# Reshaping a minibinder against a Chlorobium/Pelodictyon ATP-binding protein

The target was an ATP-binding protein from the Chlorobium/Pelodictyon group, or possibly one domain of it: MGECVITVRGSVDAYEALREEVRLFAAEEGYGRDFCGQLQLSLKELFVNAVRHGNRGMEHLRITFRFQASLEANGPVLRVSVTDCGSGFALADLADPTSPQFLLRSSGRGMYIISSIAEIVGVERHGPGCTLRLRYAPY

The starting design was an 85-residue minibinder: MTLIERVKEIYEILGVPVSQRGDILRFRLGGVIFINEVSTLRQAAANLRDIYDFARAVGAPEEALRAFKREVERVEREAEEEARR

Co-folded model of the target and the binder:
Amino acid sequence: MGECVITVRGSVDAYEALREEVRLFAAEEGYGRDFCGQLQLSLKELFVNAVRHGNRGMEHLRITFRFQASLEANGPVLRVSVTDCGSGFALADLADPTSPQFLLRSSGRGMYIISSIAEIVGVERHGPGCTLRLRYAPY
Amino acid sequence: MTLIERVKEIYEILGVPVSQRGDILRFRLGGVIFINEVSTLRQAAANLRDIYDFARAVGAPEEALRAFKREVERVEREAEEEARR
Repeated sequence: MGECVITVRGSVDAYEALREEVRLFAAEEGYGRDFCGQLQLSLKELFVNAVRHGNRGMEHLRITFRFQASLEANGPVLRVSVTDCGSGFALADLADPTSPQFLLRSSGRGMYIISSIAEIVGVERHGPGCTLRLRYAPY
Repeated sequence: MTLIERVKEIYEILGVPVSQRGDILRFRLGGVIFINEVSTLRQAAANLRDIYDFARAVGAPEEALRAFKREVERVEREAEEEARR
């Protein structure tokens, strides 16, 4: 099972690169077409949120996605983390940064999409940045 | 030599093939696929430092780590100097 780390800035070109690399990763792991579509939909919302809060006109700010595929007793699992380096404003800072539900408060339709596809495992603050951890059940 | 061409050569010090597509570098190290966008000196320095830490953690050869670290430090210094202007 594979692992992939993607580090980009918050531009349209960077999103296209993210989308293509995730497509390749998902194909290599053998994920089904419907799940790949849901994964891509959730990643779009995650990217938009990271850019909106972490890249407020600061193009040098990084966004890091980590994908870790595994096969567990109940089937395939995909763990995804999204880390921003926002200068004092991150998704976690909008409410209780230790709350797994902060995305539901900070974004309407995007939050519903993400939570309907993935389990939000946790939110961790690292200096100026924040890491959101998610777990998917690929099919 | 462009920044991305320079950064690609620095990553190659670790002994792995590095491919480039546009502003994106792709390589495999320690069983992990890394995809790094190279756009600014500051971003490049940060990415290089992260890869150095990872390469150490997975036991990359010491000679390669030393050479790689020297280039990381050089890029970091240049990024700091650029930021002061």

The site centred on the target strand from E3 to V8. The binder's third strand paired with it through backbone hydrogen bonds from I33, I35 and E37. On one side of this pairing, the binder's second strand met a target helix at A17 and E21. On the other, the binder's second helix lay against target loop residues H60 and R62.

All structures and outcomes described here were computed, and none was measured. Each candidate was made from the best design so far, called the parent sequence, and compared with it.

## 1. E37N

Binder E37, in the third strand, made a backbone hydrogen bond with target T7 and rested against V8 and R9. It also hydrogen-bonded to the backbone of target R9 and formed a salt bridge with its side chain. The E37N variant was expected to bind on par with the parent sequence, which was retained.

The binder shifted, with N37 pairing with the backbone of target R9 and touching G10 and S11. Binder I33 gained contacts with target I6, T7 and E21, while binder I24, V32 and F34 each lost packing. The gains and losses probably offset each other.

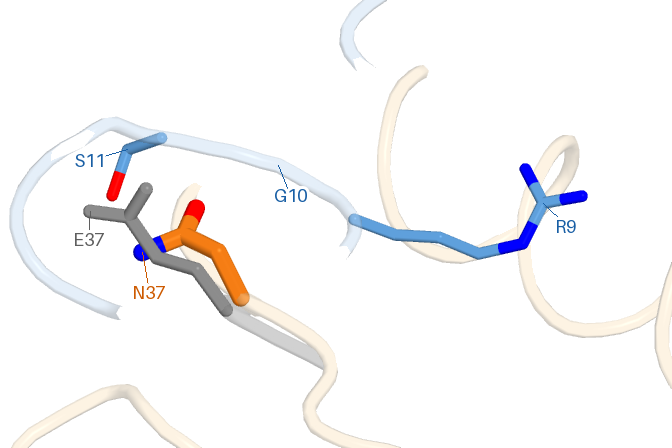
E37N near target R9, G10 and S11, with the old binder laid onto the new pose and the old side chain in gray, the new in orange and target residues in blue. Dashes in these pictures mark polar contacts in a single prediction; some don't hold up in repeat predictions, and the text doesn't count them.

## 2. R26G

Binder R26 reached from the second strand to form a salt bridge with target E21. In the R26G variant, predicted recognition of the target was far poorer than in the parent sequence.

The binder could no longer be placed reliably. Glycine removes the positive charge and makes a strand more flexible, and either could have contributed.

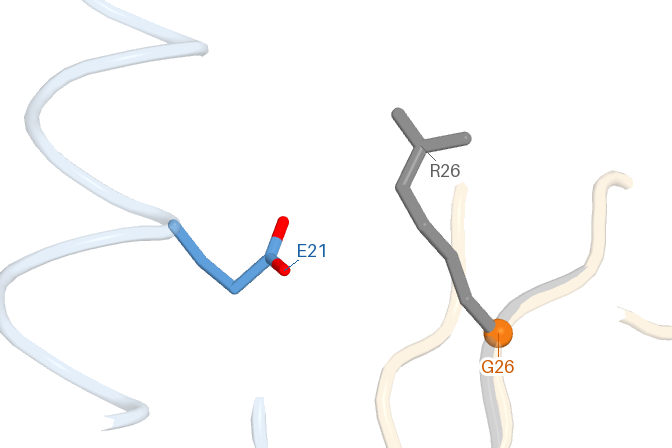
R26G and target E21, with the variant superposed on the parent's pose.

## 3. F34P

Binder F34 lay in the middle of the pairing strand, against target V5. The F34P variant showed much poorer binding in the prediction.

No trustworthy arrangement of the complex emerged. Proline lacks an amide hydrogen and restricts the backbone, so it probably distorted the strand on which the pairing depended.

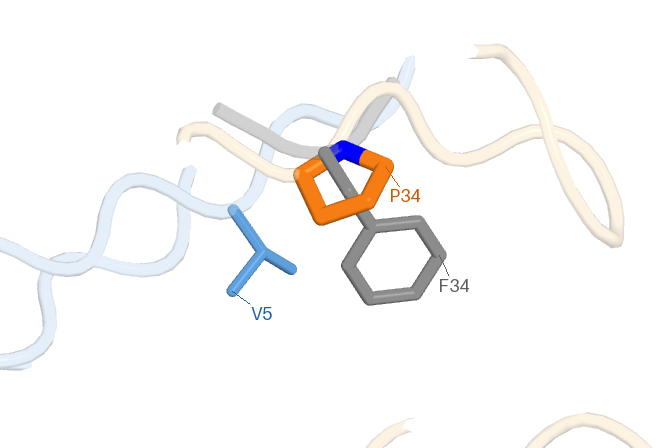
F34P and target V5, with the variant superposed on the parent's pose.

## 4. F34I

Here the same binder ring, resting on target V5, was exchanged for a branched aliphatic side chain. F34I was predicted to be neutral for binding, and the parent sequence stayed.

I34 only grazed target V5, and binder V32 lost its contact with that residue too. Isoleucine suits a strand, which suggested that backbone shape mattered more here than side-chain packing.

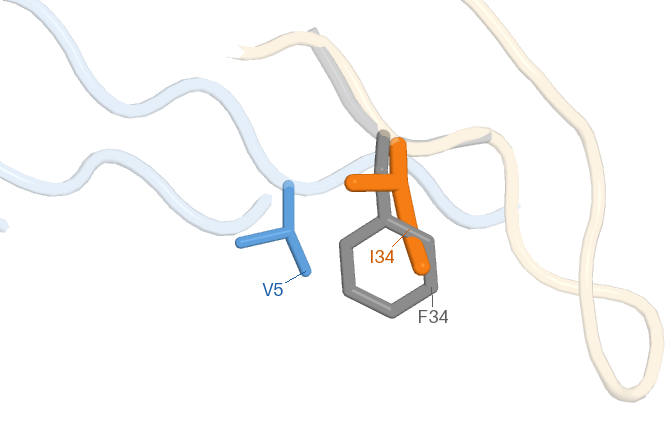
F34I beside target V5.

## 5. R26F

This candidate put an aromatic ring in place of binder R26, the salt-bridge partner of target E21. With R26F, modelled binding got much worse.

The complex was too uncertain for its contacts to be read. Since phenylalanine is bulky and comfortable in a strand, the likeliest fault it shared with glycine was the missing positive charge.

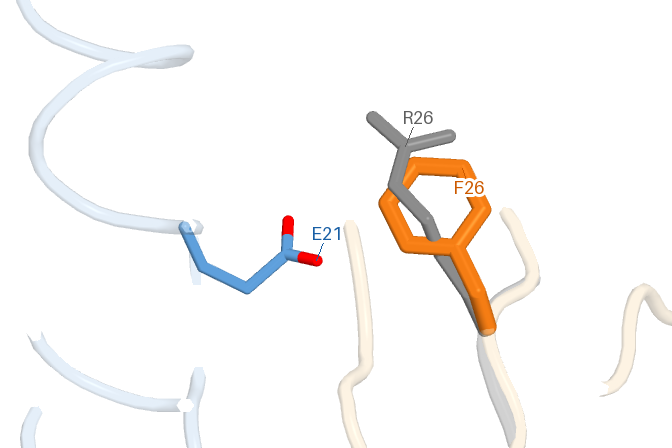
R26F and target E21, with the variant superposed on the parent's pose.

## 6. S39A

Binder S39, in the loop after the third strand, made only glancing contact with target R9. The S39A substitution greatly boosted predicted affinity, and this candidate became the parent sequence.

A39 now packed against target R9. A methyl group may sit more easily against the aliphatic part of arginine than a hydroxyl that must shed water, although so small a contact change hardly explained the size of the gain.

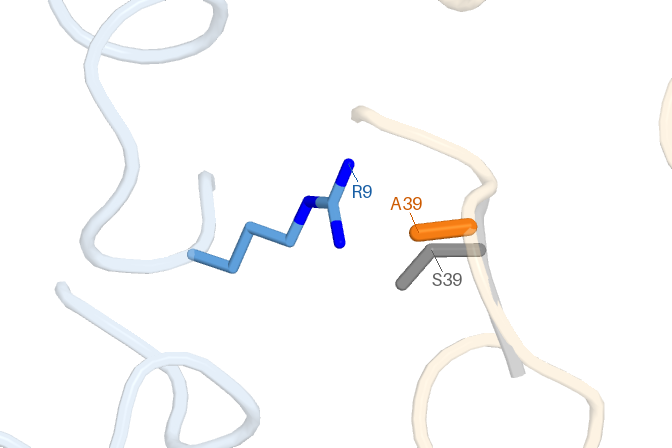
S39A beside target R9.

## 7. I33T+Q43L

Binder I33 paired with the backbone of target E3 and V5 and touched C4, while binder Q43, in the second helix, leaned on target R62. The I33T+Q43L variant was expected to bind more strongly than the parent sequence, and both substitutions were carried forward.

T33 and L43 kept those contacts. In addition, binder A46 gained a backbone hydrogen bond to target R62, and binder N47 came against target T7. Threonine preserves the branching that favors a strand, and leucine may have seated the helix better, but neither was tested alone.

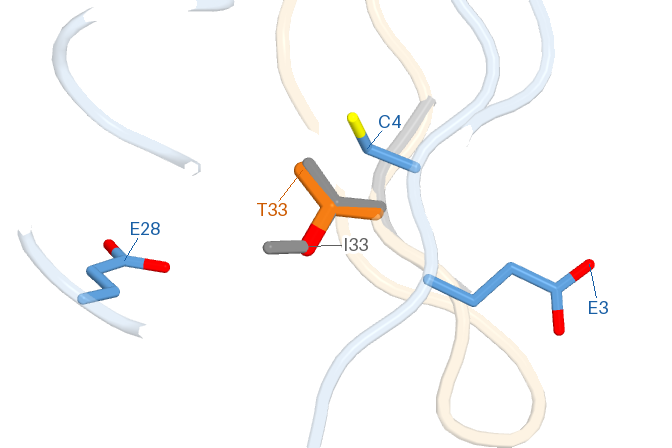
I33T with target E3, C4 and E28.

## 8. L43F

The newly installed binder L43 lay against target R62. In the L43F variant, computed recognition of the target improved, making it the new parent sequence.

F43 reached target T7, V8 and R9 as well as R62, though the backbone hydrogen bond between binder A46 and target R62 disappeared. The broad, flat ring apparently spanned the surface between the target's strand and loop better than leucine could.

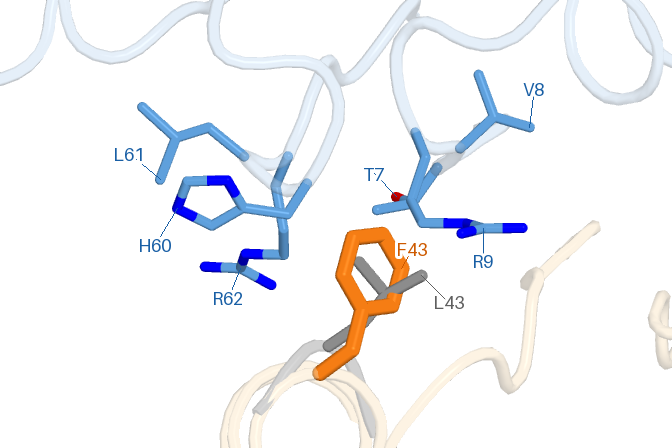
L43F among target T7, V8, R9, H60, L61 and R62.

## 9. F43R+N47K

Binder F43 covered target T7, V8, R9 and R62, and binder N47, a helical turn away, hydrogen-bonded to target R62. The F43R+N47K variant showed far poorer predicted binding and was not kept.

There was no dependable model of the bound state. Two new positive charges near target R9 and R62 would plausibly be repelled, and the ring was gone as well. The effects of the two substitutions could not be separated.

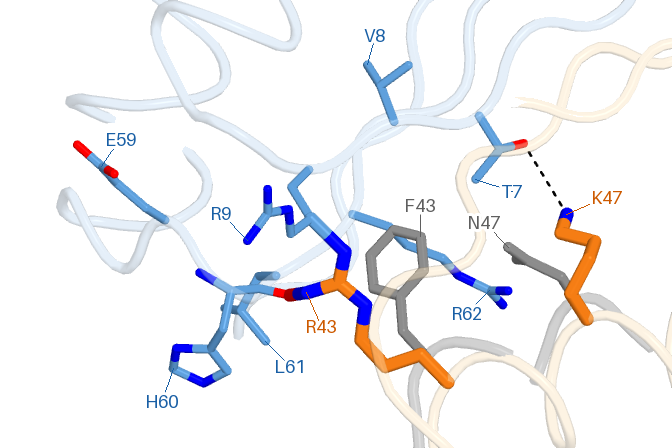
F43R+N47K with target T7, V8, R9 and E59 through R62.

## 10. R21N+I35Y

Binder R21, in the first strand, formed a salt bridge with target E21. Binder I35 paired with the backbone of target V5 and T7, its side chain meeting I6 and E21. R21N+I35Y was predicted to be strongly detrimental to binding.

N21 scarcely reached target E21, whereas Y35 kept the old contacts and added target C4. The lost salt bridge, crowding by tyrosine between the target's strand and helix, or both could have been responsible.

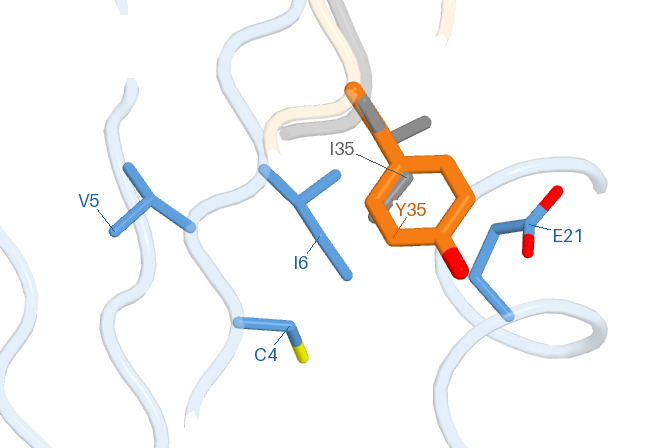
I35Y with target C4, V5, I6 and E21.

## 11. V32L

Binder V32 sat near the start of the pairing strand, touching target E3. With V32L, predicted binding got much worse.

L32 still touched target E3, but the neighbouring binder T33 lost its backbone hydrogen bond to that residue. Leucine favors strands less than valine does, so this end of the pairing may have frayed.

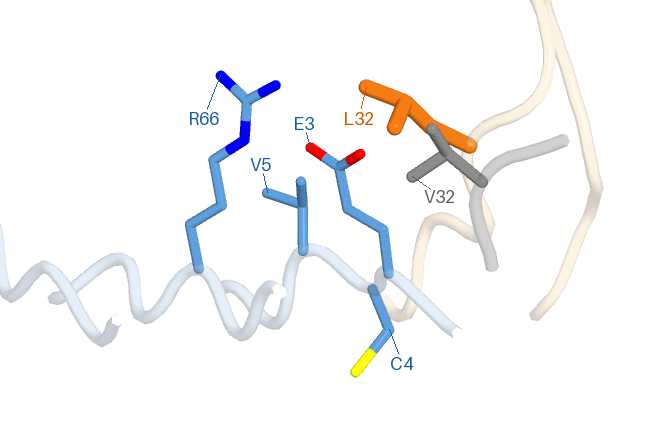
V32L with target E3, C4, V5 and R66.

## 12. A46L

Binder A46 faced target R62 from the second helix and packed against it. The A46L substitution left computed affinity essentially intact, and the parent sequence kept alanine.

L46 touched the same arginine and found no other partner. There was presumably room for a larger side chain, but little for it to gain.

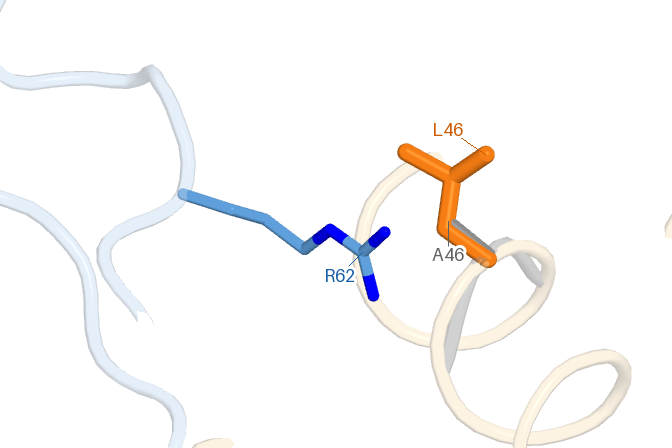
A46L beside target R62.

## 13. R21H+R26K

Both of these binder arginines formed salt bridges with target E21. The R21H+R26K variant was expected to bind about as well as the parent sequence and did not replace it.

K26 kept its salt bridge, while H21 made no consistent contact with the target. One positive charge at position 26 therefore seemed sufficient. This also cast suspicion on I35Y in candidate 10, without isolating it.

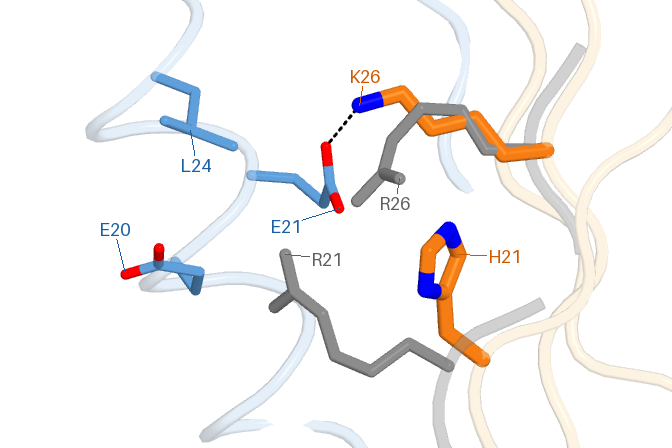
R21H+R26K with target E20, E21 and L24.

## 14. F34R

Binder F34, still resting on target V5, was replaced by a long, charged residue. The F34R variant showed essentially unchanged binding in the model and was not adopted.

R34 lay against target V5, probably through its aliphatic stem, and its closeness to the like charge of target R66 carried no evident net cost. As with isoleucine, a residue compatible with the strand appeared to be enough.

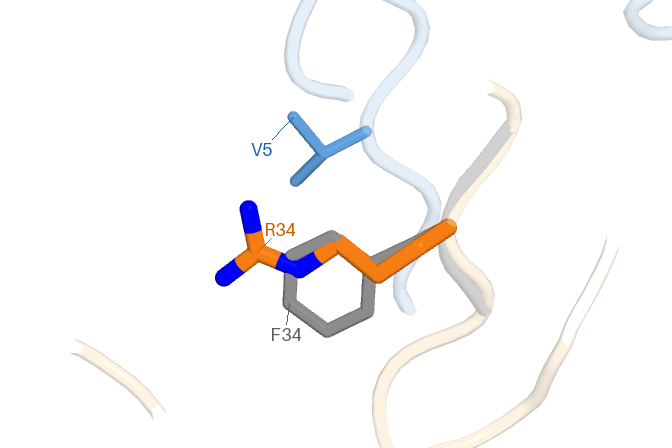
F34R beside target V5.

## 15. F43D

This candidate put a short acidic side chain in place of binder F43, which touched target T7, V8, R9 and R62. F43D was predicted to be highly detrimental to binding.

D43 contacted only target R9, forming a salt bridge with it, while binder E37 lost its own bridge to that arginine. The binder seemed to have merely traded one ion pair for another while giving up the ring's broad packing.

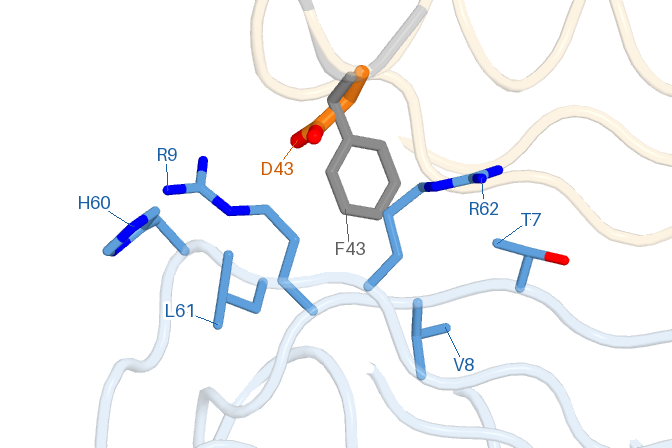
F43D among target T7, V8, R9, H60, L61 and R62.

## 16. F43W

Binder F43, lying across that same patch of target strand and loop, was next given a larger ring system. With F43W, computed binding got much worse.

W43 retained target T7, V8 and R62 but missed R9. Binder A46 also came away from target R62, and binder T33 from target C4. The indole was probably too large to fit without disturbing the rest of the interface.

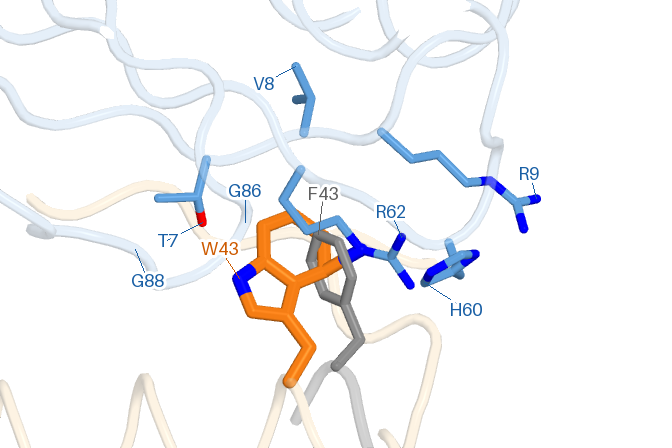
F43W among target T7, V8, R9, H60, R62, G86 and G88.

## 17. N47E

Binder N47 offered a neutral hydrogen-bonding partner to target R62. The N47E substitution compromised predicted affinity, and asparagine stayed.

E47 formed a salt bridge with target R62 and touched T7, but binder A39 lost its packing against target R9. That contact had accompanied the large gain in candidate 6, so its loss may have outweighed the new ion pair.

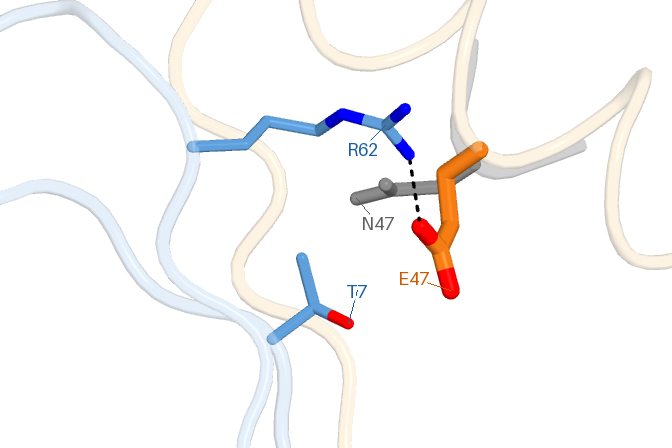
N47E with target T7 and R62.

## What this target wants from a binder

The best design was candidate 8, which carried I33T+S39A+Q43F relative to the start and was predicted to bind far better, with a confidently modelled interface.

Its sequence was: MTLIERVKEIYEILGVPVSQRGDILRFRLGGVTFINEVATLRFAAANLRDIYDFARAVGAPEEALRAFKREVERVEREAEEEARR

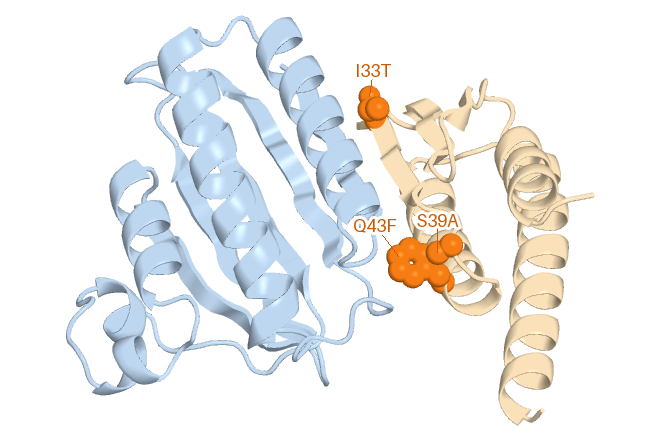
The whole final complex, with the target in pale blue, the binder in pale orange and the changed side chains T33, A39 and F43 as orange spheres.

The predictions favored an undistorted binder strand whose positions 33, 35 and 37 paired with the backbone of target E3, V5 and T7. Valine was preferred to leucine at 32, and threonine or isoleucine sustained the pairing at 33. Position 34 accepted aromatic, aliphatic or basic side chains, but not proline. Isoleucine remained the safer choice at 35, although tyrosine was tried only alongside another substitution. At 37, glutamate engaged target R9, and asparagine did about as well in a shifted pose.

Opposite target E21, the predictions favored a positive side chain at binder position 26, with arginine or lysine supplying the salt bridge and glycine or phenylalanine best avoided. The second bridge, from binder R21, appeared dispensable.

Around target R9 and R62, they favored well-fitted nonpolar packing: alanine at binder position 39 and phenylalanine at 43, where leucine covered less surface and tryptophan and aspartate fared much worse. Binder position 46 took alanine or leucine, while neutral N47 and acidic D50, the latter never varied, provided polar partners for target R62. Adding acids at 43 or 47 created salt bridges to the target's arginines yet weakened predicted binding, each time with a loss of packing.